# Mutants of a minibinder against an IS200/IS605 family transposase

The starting design is a 64-residue minibinder that lays a strand and a helix against its target, an IS200/IS605 family transposase from Cyanobacteriota. Every structure and binding outcome described here is computed rather than measured.

Target sequence: MSRDSLRKGAHVVFDIHLHMVFITKFRRLVFTEAMLADMEPIFVRVLTAHQCILEEFNGEPDHVHLLINLHPDNNISDLMASLKSASSRILRQQYKSEIGKFYWSEKVKLWHDSKCVVSCGGAPLEIVKDYIKGQSGGKE

Starting binder sequence: EKFNGPKIKILEAEVKDKKGRKYTLLMFIDISDVKSEKELKDKILEHIKVFKIIIEQFKKFYLN

This is the structural model for those sequences.
């Protein structure tokens, strides 16, 4: 990265790493290894569209962990909603029968409503909280 | 007393790994659609239960 018009240190480049944890609605043991394997590229696609990077993905039958390099222009809450919406839509289409055993109505969400993140090291909590409060502190 | 815009409650927990590095877990609860005190309490309690599970799974997965 070469930003010749900016001094290092005078313009801090944020390198923000977040863990996101998504849990299935009602903590059902829904996910097979095949579903988890298909889920990862969905998350990669969504994150890349928001200039983020999926650094690590791990899953269990009732939850997933994403380690994300976050582009600071994102609203974290909206990003999480996009990740959940895309994965739910695509997996329910591809695994209609298997997932239908747990959630027979499209009105029952695949994911719990919770929005949980883990921050490690230097990222200030105020920055994370500000990103989640919606309009990133400004209208433009 | 419900004449505000979107409202977010934040649950916070701190854990440490074996090397003493601090990890802060945050859970954000959107309560904008909550219409009663009972509904609010139920939503918060349910999220607290989920948050405790996430904390234990994070410890096992990343700190063990």

The binder's second strand pairs with a target strand, with Thr24, Leu26 and Phe28 forming backbone hydrogen bonds to target Ser119, Val117 and Lys115. The helix crosses the adjoining sheet, from binder Glu46 and His47 at the target's His112 loop to binder Tyr62 at target His19 and His65. Each mutant is made from, and compared with, the best design so far, called the working design.

## Threonine in place of His47

Per the model, binding falls with threonine in place of His47. This helix histidine rests against target His112 and Ser114, whereas the mutant cannot be placed reliably on the target. Threonine may be too short to reach that loop.

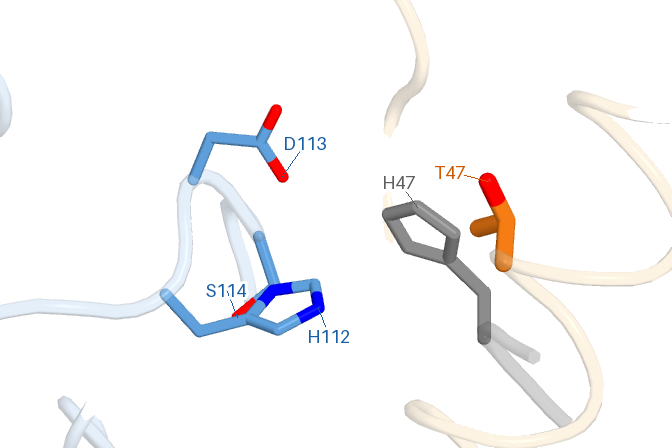
Threonine (orange) in place of binder His47 (gray), with target His112, Asp113 and Ser114 (blue). The close-ups each come from a single predicted structure, whose polar contacts are dashed; the text goes by what most predictions agree on, which may be fewer bonds.

## Histidine in place of Tyr23, valine in place of Leu26, glutamine in place of Phe58

For histidine, valine and glutamine in place of Tyr23, Leu26 and Phe58, the predicted verdict is unfavorable. On the strand, His23 only grazes target Val118 and Cys120, where tyrosine packs, and Val26 keeps its backbone bond but loses packing against target Val117 and Lys129. On the helix, Gln58 trades aromatic contact with target His19 for hydrogen bonds to His19 and His65. Lost nonpolar contact is a plausible cause, though no single mutation can be blamed.

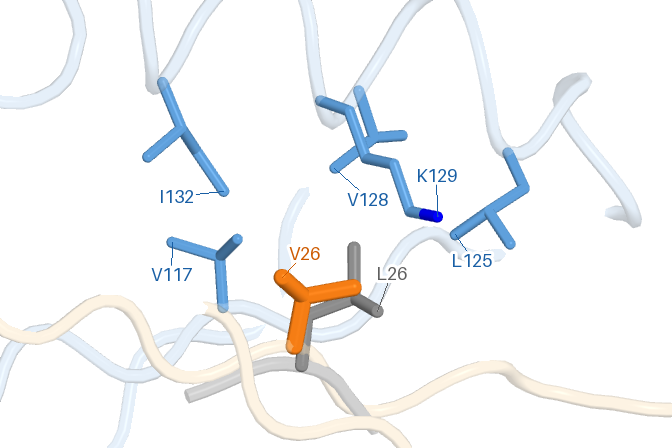
Valine in place of Leu26, with target Val117, Leu125 and Lys129.

## Leucine in place of Lys22

Leucine in place of Lys22 is predicted to be binding-neutral. Either strand residue only brushes target Ser119, Cys120 and Gly121, so leucine probably finds little to bury. The mutation is not kept.

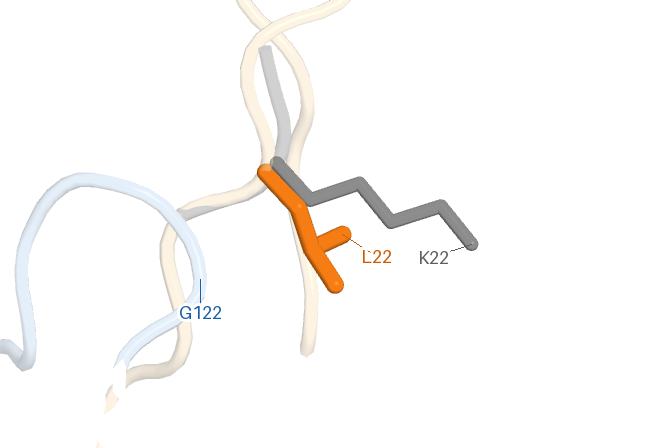
Leucine in place of Lys22, with target Gly122.

## Histidine in place of Glu46

With histidine in place of Glu46, the binder is expected to grip less tightly. The helix glutamate lies against target His112 and hydrogen-bonds to it, while the mutant has no dependable binding geometry. A carboxylate may suit the target's imidazole better than another histidine does.

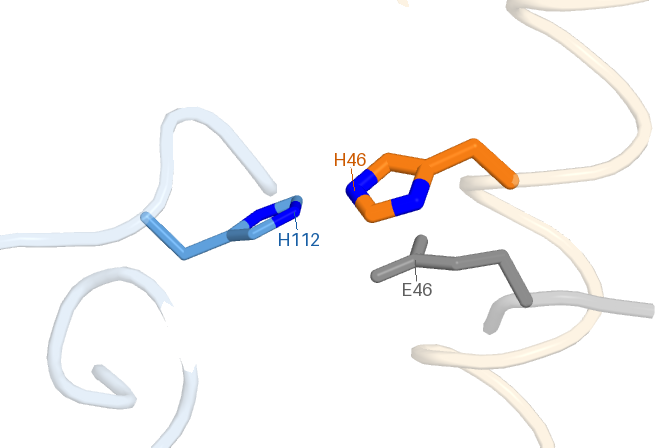
Histidine in place of Glu46, with target His112.

## Threonine in place of Ile10, histidine in place of Glu46 and Tyr62

The mutant with threonine in place of Ile10 and histidines in place of Glu46 and Tyr62 performs far worse than the working design in the model. Its placement is uncertain. Beforehand, Ile10 on the first strand has no steady target contact, Glu46 bonds to target His112, and Tyr62 covers target His19 and His65. His46 alone costs less, suggesting that one or both of the other mutations add to the loss.

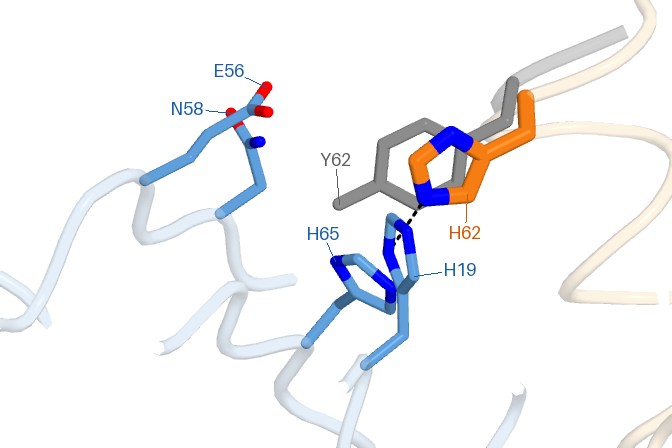
Histidine in place of Tyr62, with target His19, Asn58 and His65.

## Glutamine in place of Val50

The binder carrying glutamine in place of Val50 underperforms the working design in predicted binding. The helix valine sits against target His112, and the mutant yields no trustworthy complex. A longer, flexible polar side chain may fit poorly beside this loop.

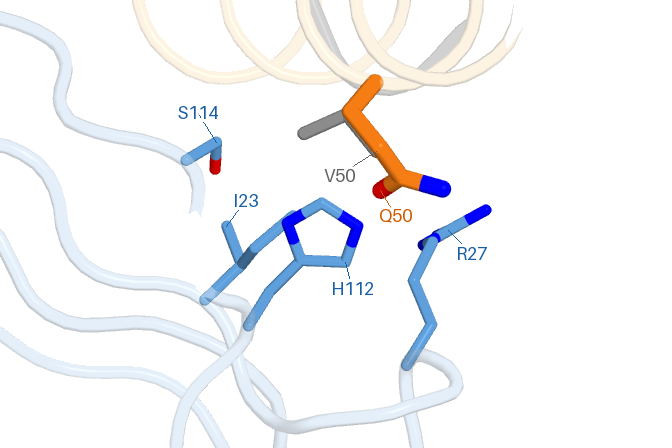
Glutamine in place of Val50, with target Ile23, Arg27 and His112.

## Leucine in place of Gln57

Modelled binding rises with leucine in place of Gln57. Both helix residues lean on target His63, so the contacts alone do not explain the gain. Leucine may help by favoring the helix and offering the ring a nonpolar surface. This mutant becomes the working design.

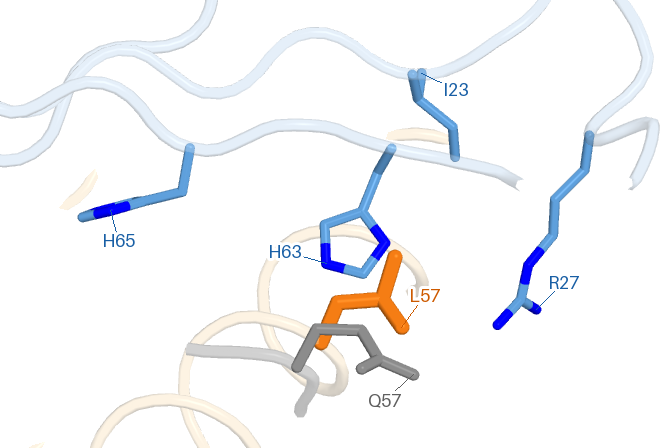
Leucine in place of Gln57, with target Ile23, Arg27 and His63.

## Phenylalanine in place of Ile54

For phenylalanine in place of Ile54, the computed verdict is unfavorable. The ring keeps this helix position's contacts with target Val21 and Cys116 and adds Val117 and Val118. However, binder Phe51 leaves target Cys116, and binder Phe61 moves from target Asn58 to Glu60 and His63. The extra bulk appears to disturb the neighboring packing.

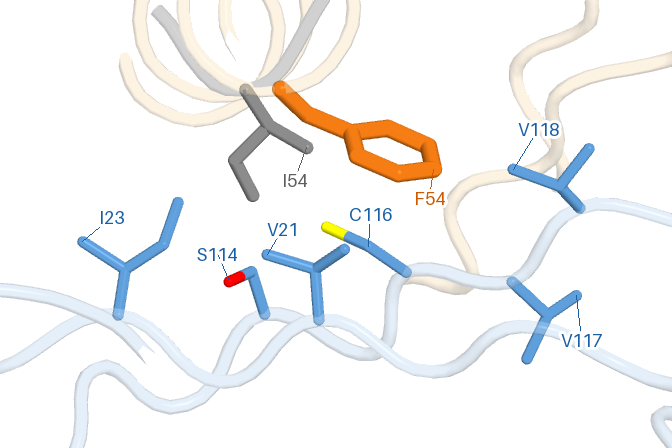
Phenylalanine in place of Ile54, with target Val21, Cys116 and Val118.

## Serine in place of Phe51

Serine in place of Phe51 is a large predicted loss for binding. The phenylalanine reaches from the helix to target Cys116, and without it the model cannot position the binder with confidence. A small polar residue probably leaves a gap over this nonpolar spot.

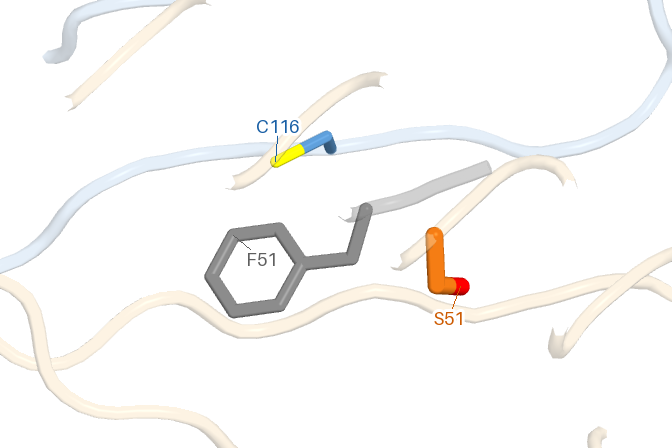
Serine in place of Phe51, with target Cys116.

## Aspartate in place of Phe51

With aspartate in place of Phe51, the binder is predicted to hold the target far less tightly. The ring that covers target Cys116 is again absent, and no reliable arrangement emerges. Aspartate is presumably both too small and too costly to bury, given its charge.

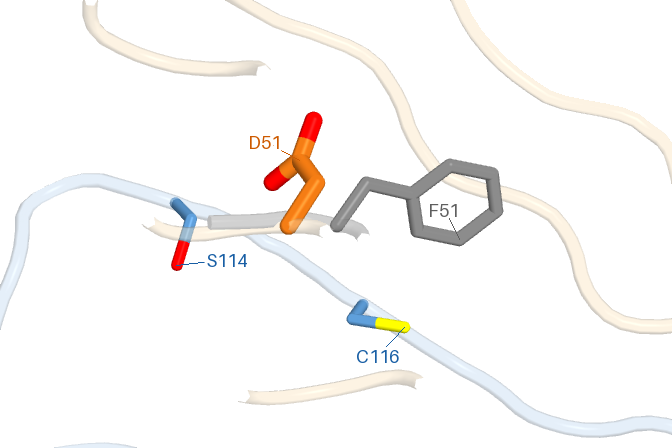
Aspartate in place of Phe51, overlaid on the working design's pose, with target Ser114 and Cys116.

## Phenylalanine in place of Leu26, serine in place of Val50, glutamine in place of Phe61

With phenylalanine, serine and glutamine in place of Leu26, Val50 and Phe61, computed binding is on par with the working design. Phe26 keeps the strand pairing and exchanges target Leu125 for Ile132. Ser50 replaces packing against target His112 with a hydrogen bond, and Gln61 retains target His65 but loses Asn58. The effects may cancel or may each be small. None of these mutations is kept.

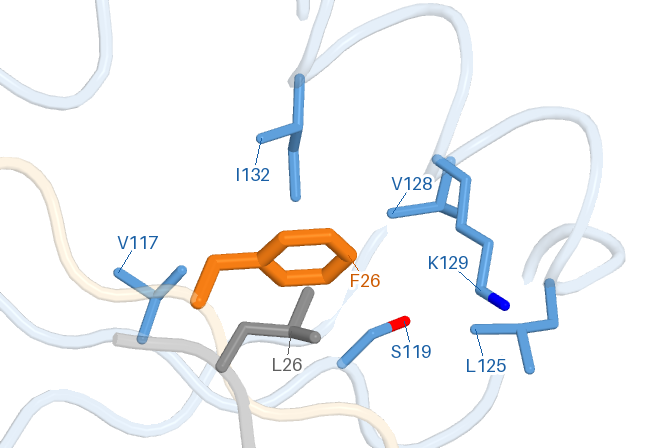
Phenylalanine in place of Leu26, with target Val117, Lys129 and Ile132.

## Histidine in place of Leu57

The binder carrying histidine in place of Leu57 falls short of the working design in modelled binding. His57 stays against target His63 and adds a hydrogen bond to it, but binder Phe61, a helical turn away, loses target Asn58 and His65. Leucine outranks both glutamine and histidine here, suggesting that nonpolar character matters more than hydrogen bonding.

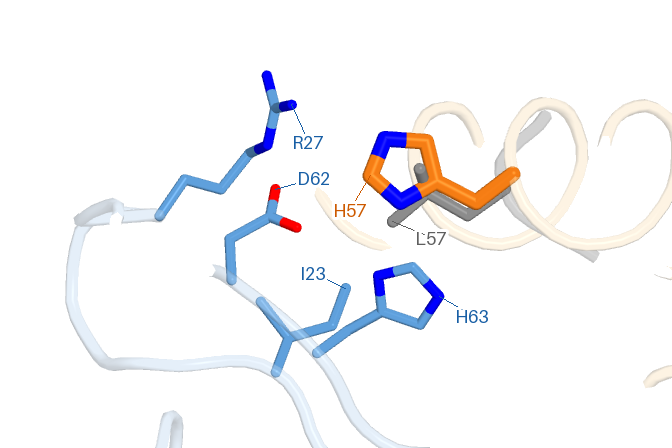
Histidine in place of Leu57, with target Ile23, Asp62 and His63.

## Methionine in place of Thr24

Predicted binding drops sharply with methionine in place of Thr24. Threonine pairs with the backbone of target Ser119 and touches Leu125, whereas methionine merely skims the target strand. The binder shifts, gaining some contacts elsewhere but losing the salt bridge from its Glu12 to target Lys129. The strand preference of β-branched threonine may help hold the pairing.

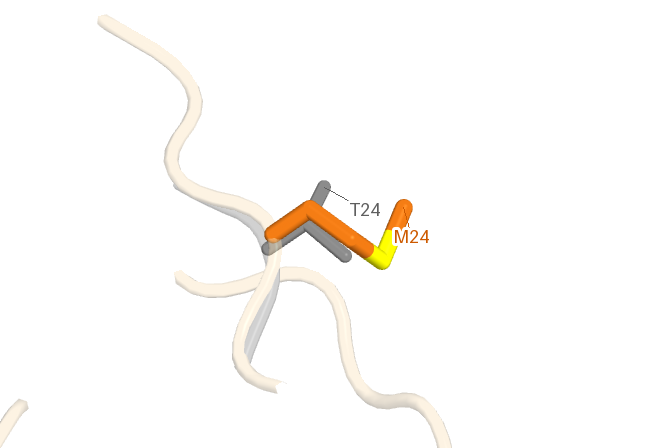
Methionine in place of Thr24, with the earlier binder overlaid on the new pose.

## Phenylalanine in place of Leu25

For phenylalanine in place of Leu25, the predicted verdict is favorable. Both strand residues contact target Val118, and the only added contact is packing between binder Glu46 and target His112. The larger ring may cover the valine more fully, although the contacts do not establish this. Phe25 joins Leu57 in the working design.

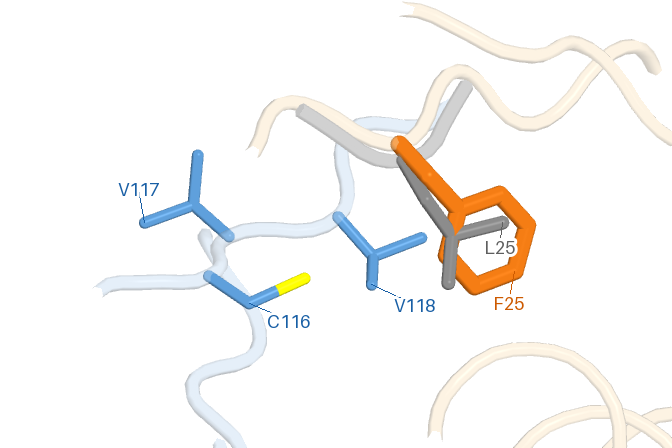
Phenylalanine in place of Leu25, with target Cys116, Val117 and Val118.

## Arginine in place of Glu12, aspartate in place of Glu46, lysine in place of Phe61

Together, arginine, aspartate and lysine in place of Glu12, Glu46 and Phe61 are a computed gain for binding. Arg12, on the first strand, gives up the salt bridge to target Lys129. The shorter Asp46 keeps the hydrogen bond to target His112 without glutamate's close approach to the like-charged Asp113. Lys61 leaves target His65, stays against Asn58 and forms a salt bridge with Glu60.

Contacts with the target helix also rearrange: binder Ile8, Ile10 and Thr24 gain target Tyr131, Val128 and Pro124, while packing against target Leu125 and Ile132 is lost. Better charge matching along the binder helix may contribute, but no mutation is tested alone. All three are carried forward.

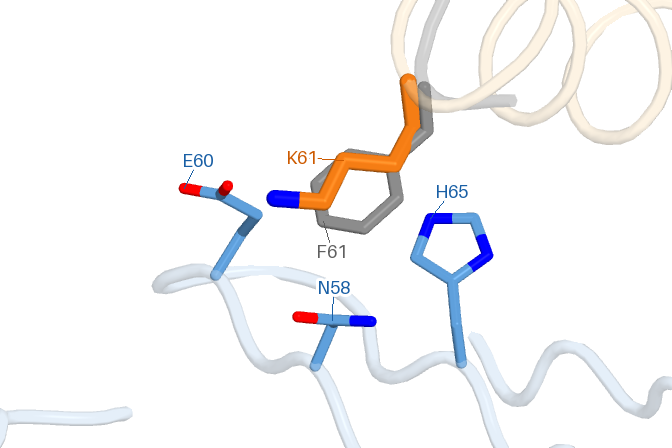
Lysine in place of Phe61, with target Asn58, Glu60 and His65.

## Proline in place of Thr24

With proline in place of Thr24, the binder is expected to grip less tightly. A backbone bond to target Ser119 survives, but contact with Pro124 does not, and the binder shifts. Its Lys22 loses a backbone bond to target Gly121, and its Ile8 and Ile10 leave the target helix. Proline, constrained and lacking an amide hydrogen, probably distorts the strand.

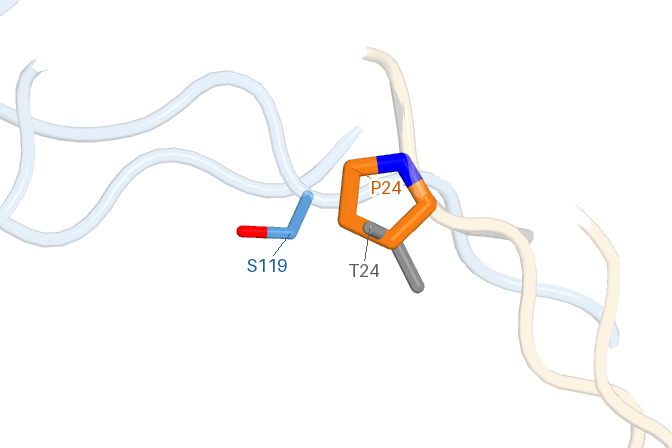
Proline in place of Thr24, with target Ser119 and the earlier binder overlaid on the new pose.

## Aspartate in place of Phe28

The mutant with aspartate in place of Phe28 is predicted to perform worse than the working design. It keeps the strand's backbone bond and packing with target Lys115 but loses the ring's contacts with Val128 and Tyr131. Binder Ile8, Ile10 and Thr24 also part from the target helix, whose nonpolar face likely suits a carboxylate poorly.

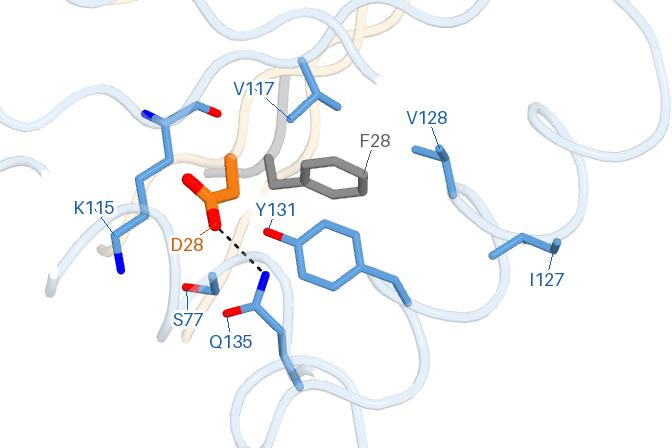
Aspartate in place of Phe28, with target Lys115, Val128 and Tyr131.

## Isoleucine in place of Val50

The binder carrying isoleucine in place of Val50 roughly matches the working design in predicted binding. Both β-branched residues rest against target His112, and the extra carbon brings no new contact. Valine is retained.

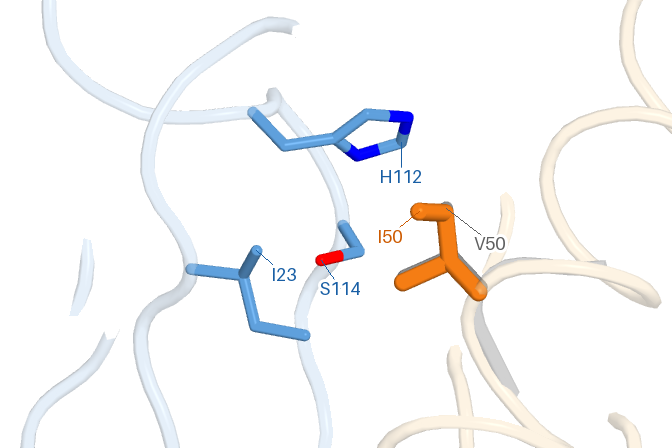
Isoleucine in place of Val50, with target Ile23, His112 and Ser114.

## Leucine in place of Phe51

Per the model, binding declines with leucine in place of Phe51. Leucine scarcely reaches target Cys116. Binder Phe25 picks up that contact, but binder Ile8, Ile10 and Thr24 lose theirs with the target helix. Taken with serine and aspartate, this suggests that the position needs bulk as well as nonpolar character.

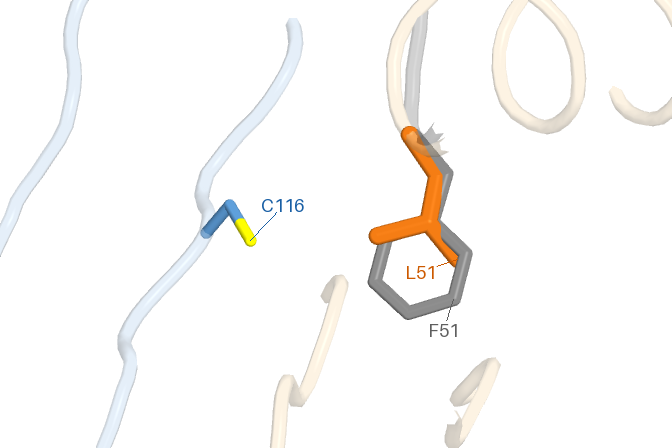
Leucine in place of Phe51, with target Cys116.

## The final design and what the target favors

The best design carries arginine in place of Glu12, phenylalanine in place of Leu25, aspartate in place of Glu46, leucine in place of Gln57 and lysine in place of Phe61. Its predicted binding is far better than that of the start, and its interface is modelled with confidence.

Final binder sequence: EKFNGPKIKILRAEVKDKKGRKYTFLMFIDISDVKSEKELKDKILDHIKVFKIIIELFKKKYLN

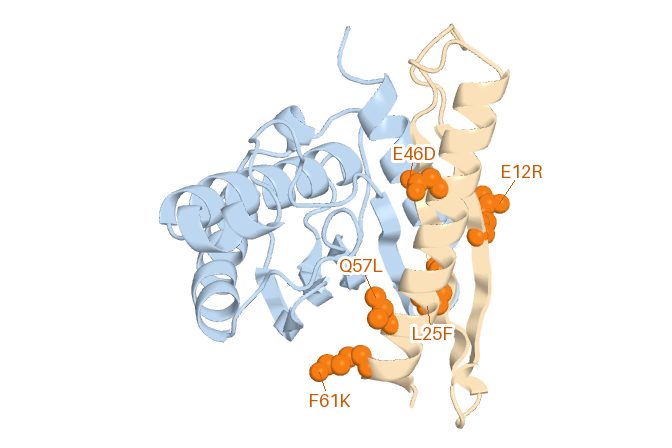
The final complex, with the target pale blue, the binder pale orange and the side chains that differ from the start as orange spheres.

The predictions favor a binder strand paired with the target from Lys115 to Gly121. That strand does best with threonine at position 24, phenylalanine at 25 over target Val118, and phenylalanine at 28 against target Val128 and Tyr131. Nonpolar binder residues at 8, 10 and 26 complete the contact with the target helix.

On the binder helix, the predictions favor a closely fitted nonpolar center: Phe51 on target Cys116, Ile54 on target Val21 and Ile23, and Leu57 on target His63. Facing the target's His112 loop, they favor an acidic residue at binder position 46, histidine at 47, and valine or isoleucine at 50. Lysine at 61 complements target Glu60, although its support comes only from a combined mutant.

The modelled results argue against methionine or proline at binder position 24, aspartate at 28, histidine at 46, threonine at 47, glutamine at 50, smaller residues at 51, phenylalanine at 54 and polar residues at 57. In these predictions, a new contact or hydrogen bond is no assurance of better binding when nearby packing is lost.